# Side-chain swaps in a minibinder for a HicB-like antitoxin

The target is a bacterial HicB-like antitoxin of toxin-antitoxin system domain-containing protein.

Target sequence: MLKSLLPIMIEKDEDGVYVVECPVFSGCYSQGKTMDEALKNIKEVITICLEEKENKKILKDYHPKELSFLTLSYA

Starting binder sequence: SKRLLRRALAGLGSEEQQRKLVALVKKYVKANPTATAVEIGKLVVKEAKKDPLFADVKLVQLFVTAMFIVAHERQ

Co-folded model of the target and the binder:
Amino acid sequence: MLKSLLPIMIEKDEDGVYVVECPVFSGCYSQGKTMDEALKNIKEVITICLEEKENKKILKDYHPKELSFLTLSYA
Amino acid sequence: SKRLLRRALAGLGSEEQQRKLVALVKKYVKANPTATAVEIGKLVVKEAKKDPLFADVKLVQLFVTAMFIVAHERQ
């Protein structure tokens, strides 16, 4: 069985806390004092997300040909 | 972080929903001093689902908000 690959956005906030989000699912975010903790926590949030039928369908249909992340300067 | 907790609480809904969830999490944190945020979050969600006040709140929103409250309570 193939594992699903999901994008995780990671930032470190002003308190040094790692803030993580999976943009594929609505409301799918978490935090941790370390990167490892934040990643463990968001895996649990993803598991909860996937208990909903609509999110299972989103995951089933999620097949990006390319995944890129950029920062854009806005003024 | 304070920003994430504020975001999670705002996404939960009314002031009454916010106060009741905070109170419920505080109860479980006090009763389970060694439990992880994930463990407490799961217990809180299970109990919150019994309350019609949370009938229209998504499972993931309850879980994520509960975990941020746990982190706040343990600072």

However plausible, the structures and binding effects described here are predictions, not measurements.

## Alanine in place of Arg3

Q: Does alanine in place of binder Arg3 make the predicted association less stable?

A: Yes, it becomes less stable, so the starting design remains the running best. Arg3, in helix 1, forms a salt bridge with target Glu11. Alanine has neither the charge nor the reach for this, which probably explains the loss.

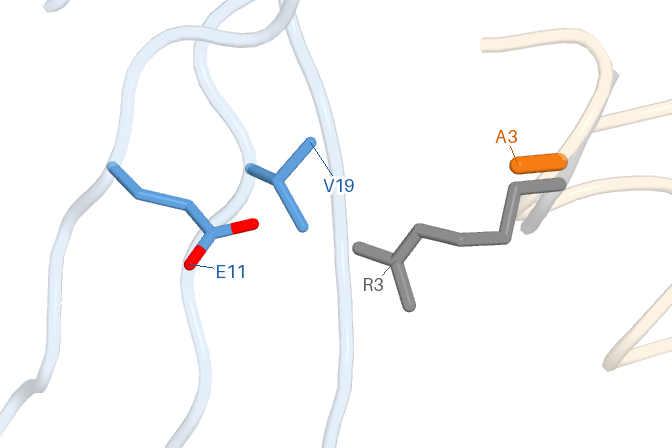
Alanine (orange) in place of binder Arg3 (gray), with target Glu11 and Val19 in blue. These views use one predicted model apiece and draw its polar contacts as dashes; the description keeps to bonds found in a majority of the models.

## Lysine in place of Leu59

Q: Does lysine in place of binder Leu59 give better predicted affinity than the running best has?

A: Yes, and the swap is kept. Leucine in helix 4 rests against target Ile48, whereas lysine forms a salt bridge with target Glu51. A long, positive side chain seems suited to this border between hydrophobic and acidic surface.

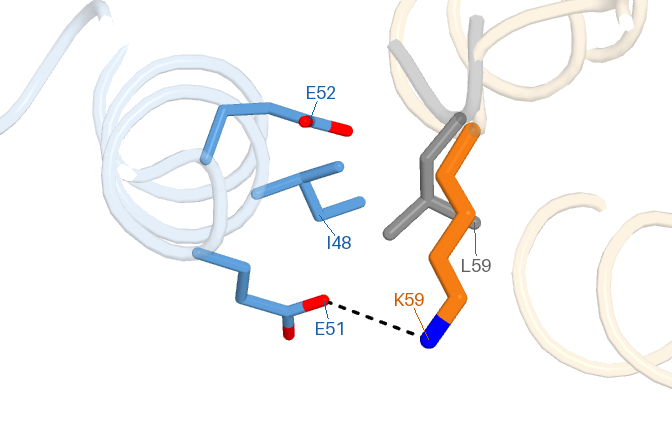
Lysine in place of binder Leu59, with target Ile48, Glu51 and Glu52.

## Arginine in place of Gln17

Q: Is arginine in place of binder Gln17 enhancing, neutral or detrimental for predicted affinity?

A: Enhancing, and this design becomes the running best. Neither residue, in helix 2, keeps contact with the target, although binder Met67 now meets target Asn41. Extra positive charge may complement the acidic site, but the contacts offer no direct explanation.

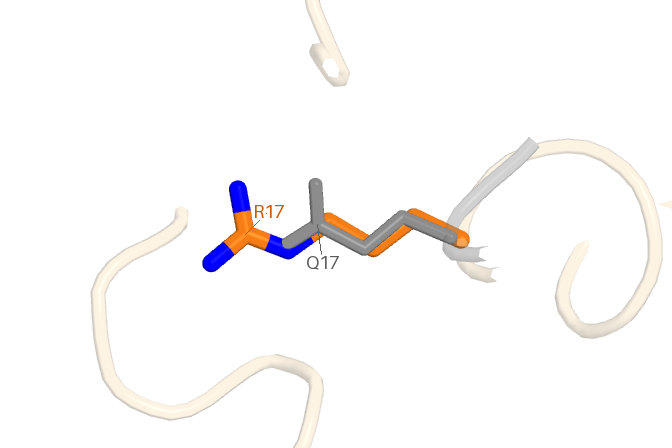
Arginine in place of binder Gln17, with no target residue near enough to draw.

## Aspartate in place of Ser1

Q: Does aspartate in place of binder Ser1 destabilize the modelled complex?

A: Yes, greatly, and it is dropped. The terminal serine hydrogen-bonds to target Asp13 and makes a backbone hydrogen bond with target Gln31. Aspartate loses these bonds and brings a negative charge beside Asp13, probably repelling it. Binder Met67 also loses contact with target Asn41.

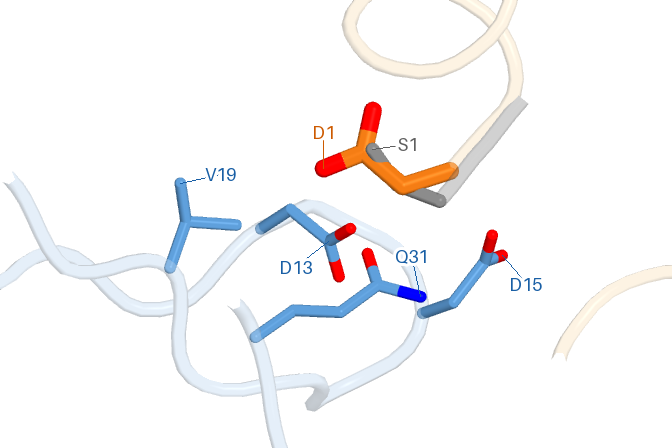
Aspartate in place of binder Ser1, with target Asp13, Asp15, Val19 and Gln31.

## Histidine in place of Phe68

Q: Does histidine in place of binder Phe68 improve on the running best's predicted affinity?

A: No, it is poorer, and the swap is discarded. Both rings lie against target Tyr29, Ser30 and Gln31 from helix 4. Histidine adds a hydrogen bond to Gln31, and binder Val60 gains contact with target Ile48. Perhaps these gains cannot repay the cost of removing water from a polar ring.

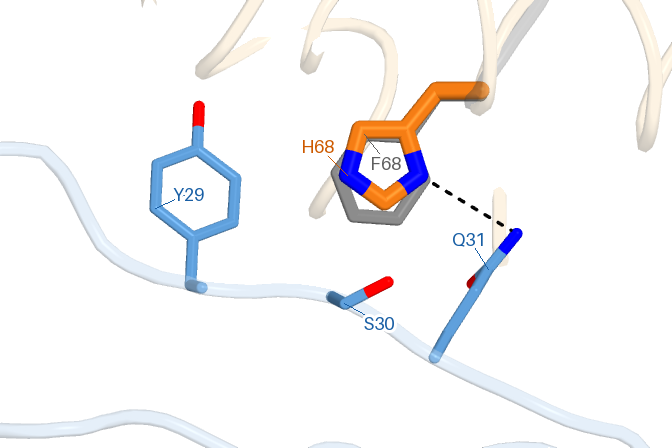
Histidine in place of binder Phe68, with target Tyr29, Ser30 and Gln31.

## Leucine in place of Phe68

Q: How does leucine in place of binder Phe68 affect computed affinity: is it enhancing, neutral or detrimental?

A: Enhancing, so it joins the running best. Leucine gives up target Tyr29 and Ser30 and touches only Gln31, so broader contact cannot explain the gain. Taken with histidine, it suggests that a smaller, nonpolar side chain fits more comfortably. Binder Met67's contact with target Asn41 fades too.

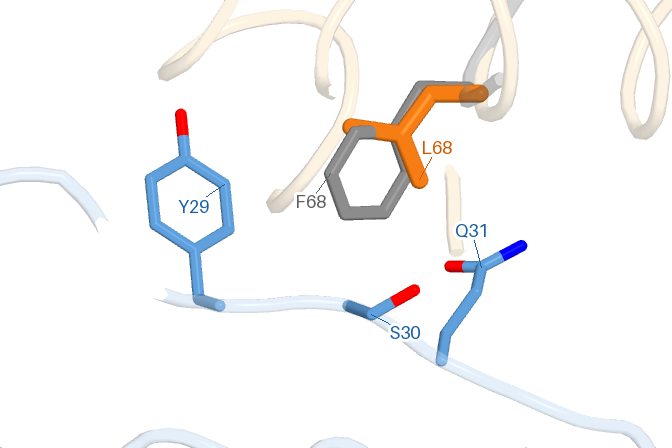
Leucine in place of binder Phe68, with target Tyr29, Ser30 and Gln31.

## Glutamate in place of Val22

Q: Does glutamate in place of binder Val22 weaken the predicted association?

A: No, stability is about the same, and valine stays. Neither side chain engages the target from helix 2. A backbone hydrogen bond appears between binder Ala8 and target Tyr29, without evident benefit.

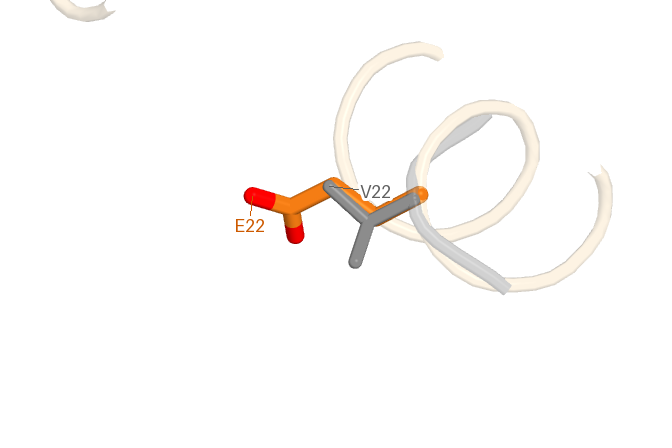
Glutamate in place of binder Val22, with no target residue close enough to show.

## Valine in place of Leu4

Q: Does valine in place of binder Leu4 give better computed affinity than the running best has?

A: No, about equal, so leucine remains. Both helix 1 residues nestle against target Val19 and Tyr29, a patch that apparently accepts either aliphatic shape. The backbone bond between binder Ala8 and target Tyr29 appears here too.

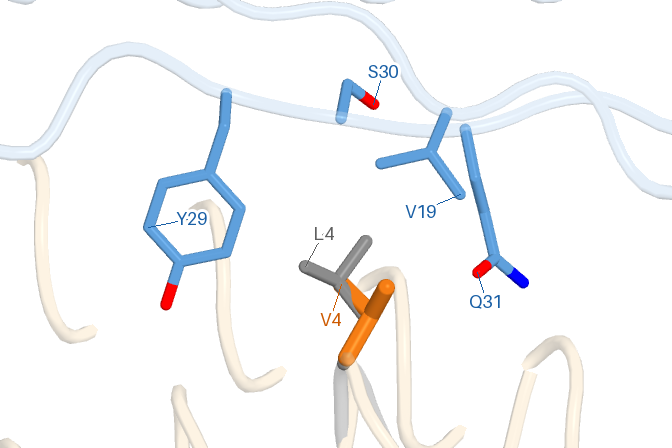
Valine in place of binder Leu4, with target Val19, Tyr29, Ser30 and Gln31.

## Lysine in place of Arg7

Q: Is the predicted effect of lysine in place of binder Arg7 enhancing, neutral or detrimental?

A: Neutral, and arginine is retained. From helix 1, arginine forms a salt bridge with target Glu21 and leans on target Tyr29. Lysine holds neither contact, suggesting that they add little net strength.

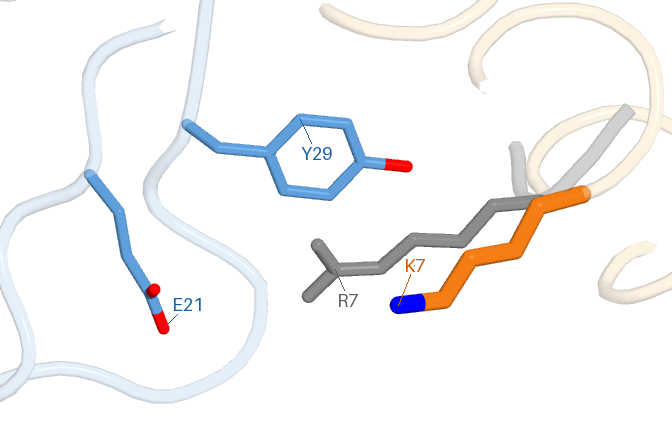
Lysine in place of binder Arg7, with target Glu21 and Tyr29.

## Asparagine in place of Lys59

Q: Does asparagine in place of binder Lys59 make the modelled association less stable?

A: No, it is about as stable, and lysine stays. In the running best, lysine touches target Ile48 and pairs with target Glu51, while the shorter asparagine only grazes them. Binder Lys58 settles against target Glu52 and may compensate. Alternatively, the earlier gain may owe more to replacing leucine with something polar than to the salt bridge.

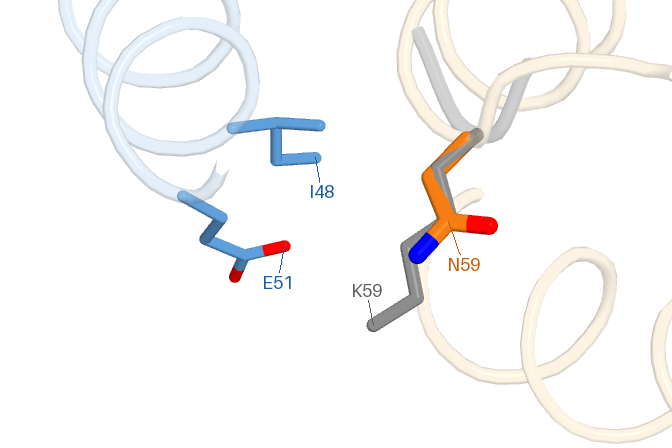
Asparagine in place of binder Lys59, with target Ile48 and Glu51.

## Tyrosine in place of Met67

Q: Does tyrosine in place of binder Met67 raise predicted affinity above the running best's?

A: No, it is far poorer, and the swap is rejected. Methionine in helix 4 merely brushes target Ser30, Asn41 and Val45. Tyrosine presses against Asn41 and hydrogen-bonds to it and to the target's Gln31 backbone. Elsewhere, binder Lys58 gains packing against target Glu52, but binder Phe63 loses target Glu44. The rigid ring may crowd the interface, outweighing its new bonds.

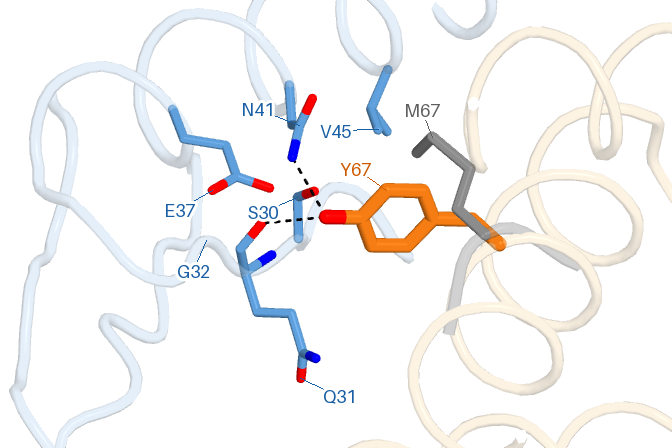
Tyrosine in place of binder Met67, with target Ser30, Gln31, Asn41 and Val45 among the residues shown.

## Glutamate in place of Lys58

Q: For expected affinity, is glutamate in place of binder Lys58 enhancing, neutral or detrimental?

A: Neutral, leaving the running best unchanged. The lysine's salt bridge with target Glu52 disappears, and glutamate finds no lasting partner. Sitting in a loop, it may simply turn toward water and escape repulsion.

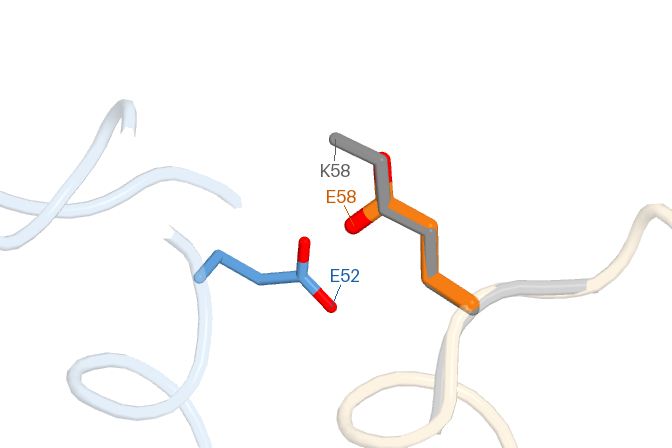
Glutamate in place of binder Lys58, with target Glu52.

## Histidine in place of Phe63

Q: Does histidine in place of binder Phe63 lower the complex's predicted stability?

A: Yes, so phenylalanine stays. Its ring, on helix 4, spans target Glu44, Val45 and Ile48, whereas histidine keeps only Ile48. Binder Lys42 also loses its salt bridge with Glu44. A smaller, more polar ring probably covers this largely hydrophobic helical face less well.

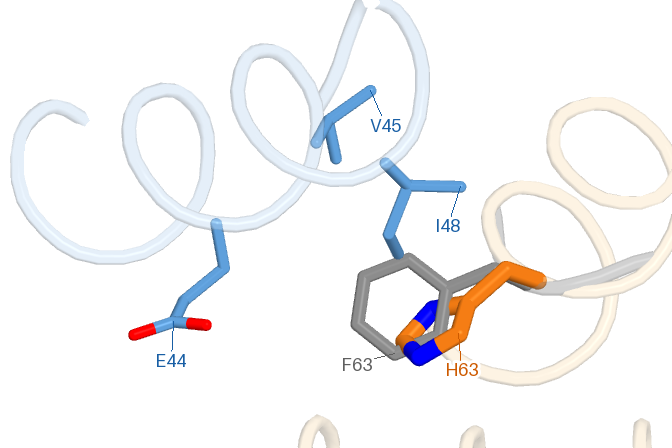
Histidine in place of binder Phe63, with target Glu44, Val45 and Ile48.

## Phenylalanine in place of Arg7

Q: Does phenylalanine in place of binder Arg7 give better modelled affinity than the running best has?

A: No, about equal, and it is not adopted. Phenylalanine preserves the contact with target Tyr29 but cannot form the salt bridge with target Glu21. As with lysine, that bridge looks dispensable.

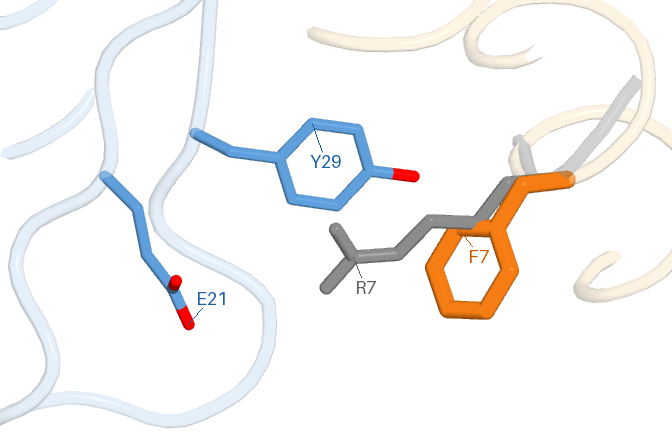
Phenylalanine in place of binder Arg7, with target Glu21 and Tyr29.

## Tyrosine in place of Lys42

Q: Is tyrosine in place of binder Lys42 enhancing, neutral or detrimental for computed affinity?

A: Neutral, so lysine remains in helix 3. Its salt bridge with target Glu44 gives way to a hydrogen bond with the same residue and contact with target Ile48, apparently an even trade.

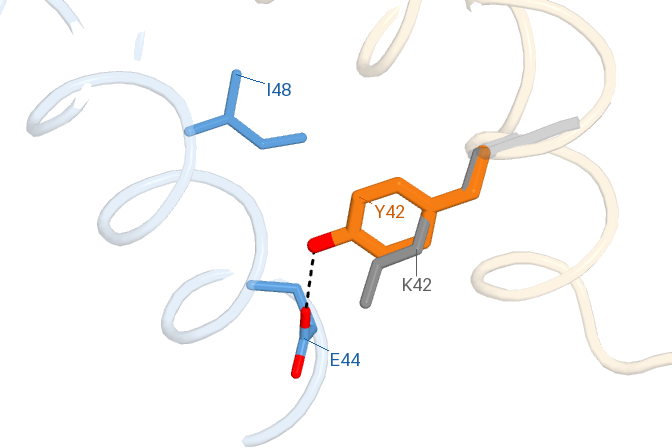
Tyrosine in place of binder Lys42, with target Glu44 and Ile48.

## Serine in place of Ala55

Q: Does serine in place of binder Ala55 make the predicted association less stable?

A: No, stability is much the same, and alanine stays. Neither small residue maintains contact with the target from this loop, so the added hydroxyl probably has little to influence.

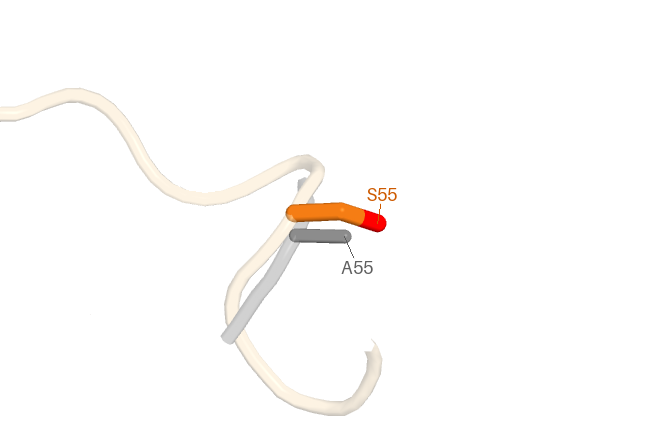
Serine in place of binder Ala55, with no target residue near enough to appear.

## Leucine in place of Gln61

Q: Does leucine in place of binder Gln61 give better predicted affinity than the running best has?

A: No, far poorer, and the swap is dropped. Glutamine in helix 4 has no persistent target contact, yet with leucine the binder cannot be placed reliably on the target. Contacts do not explain this, though glutamine may support the binder's own fold.

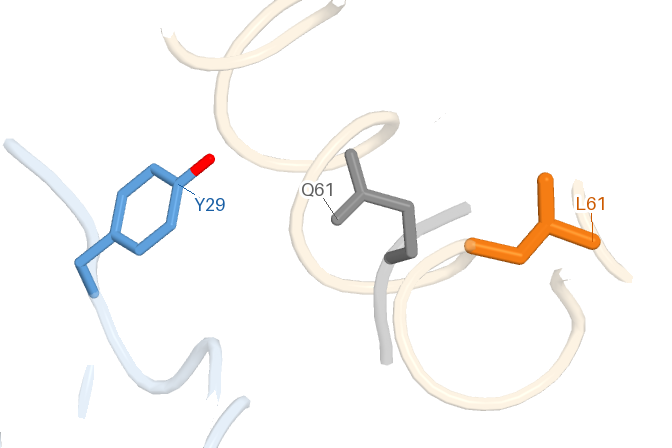
Leucine in place of binder Gln61, overlaid on the earlier design's pose, with target Tyr29.

## What this target wants from a binder

The best design overall carries arginine in place of Gln17, lysine in place of Leu59 and leucine in place of Phe68. It is predicted to bind far better than the starting design, with a confidently modelled interface.

Final binder sequence: SKRLLRRALAGLGSEERQRKLVALVKKYVKANPTATAVEIGKLVVKEAKKDPLFADVKKVQLFVTAMLIVAHERQ

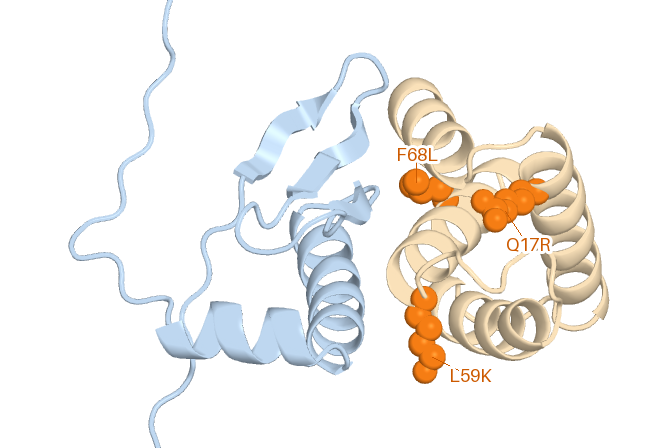
The final complex, with the target pale blue, the binder pale orange and side chains that differ from the start as orange spheres.

The predictions favor a nonpolar core. Binder Val60, Phe63 and Val64 together cover target Val45, Ile48 and Cys49, while binder Leu4, where valine also serves, meets target Val19 and Tyr29. Phenylalanine is preferred to histidine at binder position 63, leucine to either ring at 68, and methionine to tyrosine at 67.

Around that core, they favor binder residues compatible with an acidic surface: hydrogen-bonding Ser1, positive Arg3, polar lysine or asparagine at 59 and, farther away, Arg17. The salt bridges of binder Arg7, Lys42 and Lys58 appear individually replaceable.

They disfavor aspartate beside target Asp13 and, in the binder, alanine at 3, histidine at 63 or 68, tyrosine at 67 and leucine at 61. An added hydrogen bond alone does not ensure better predicted binding.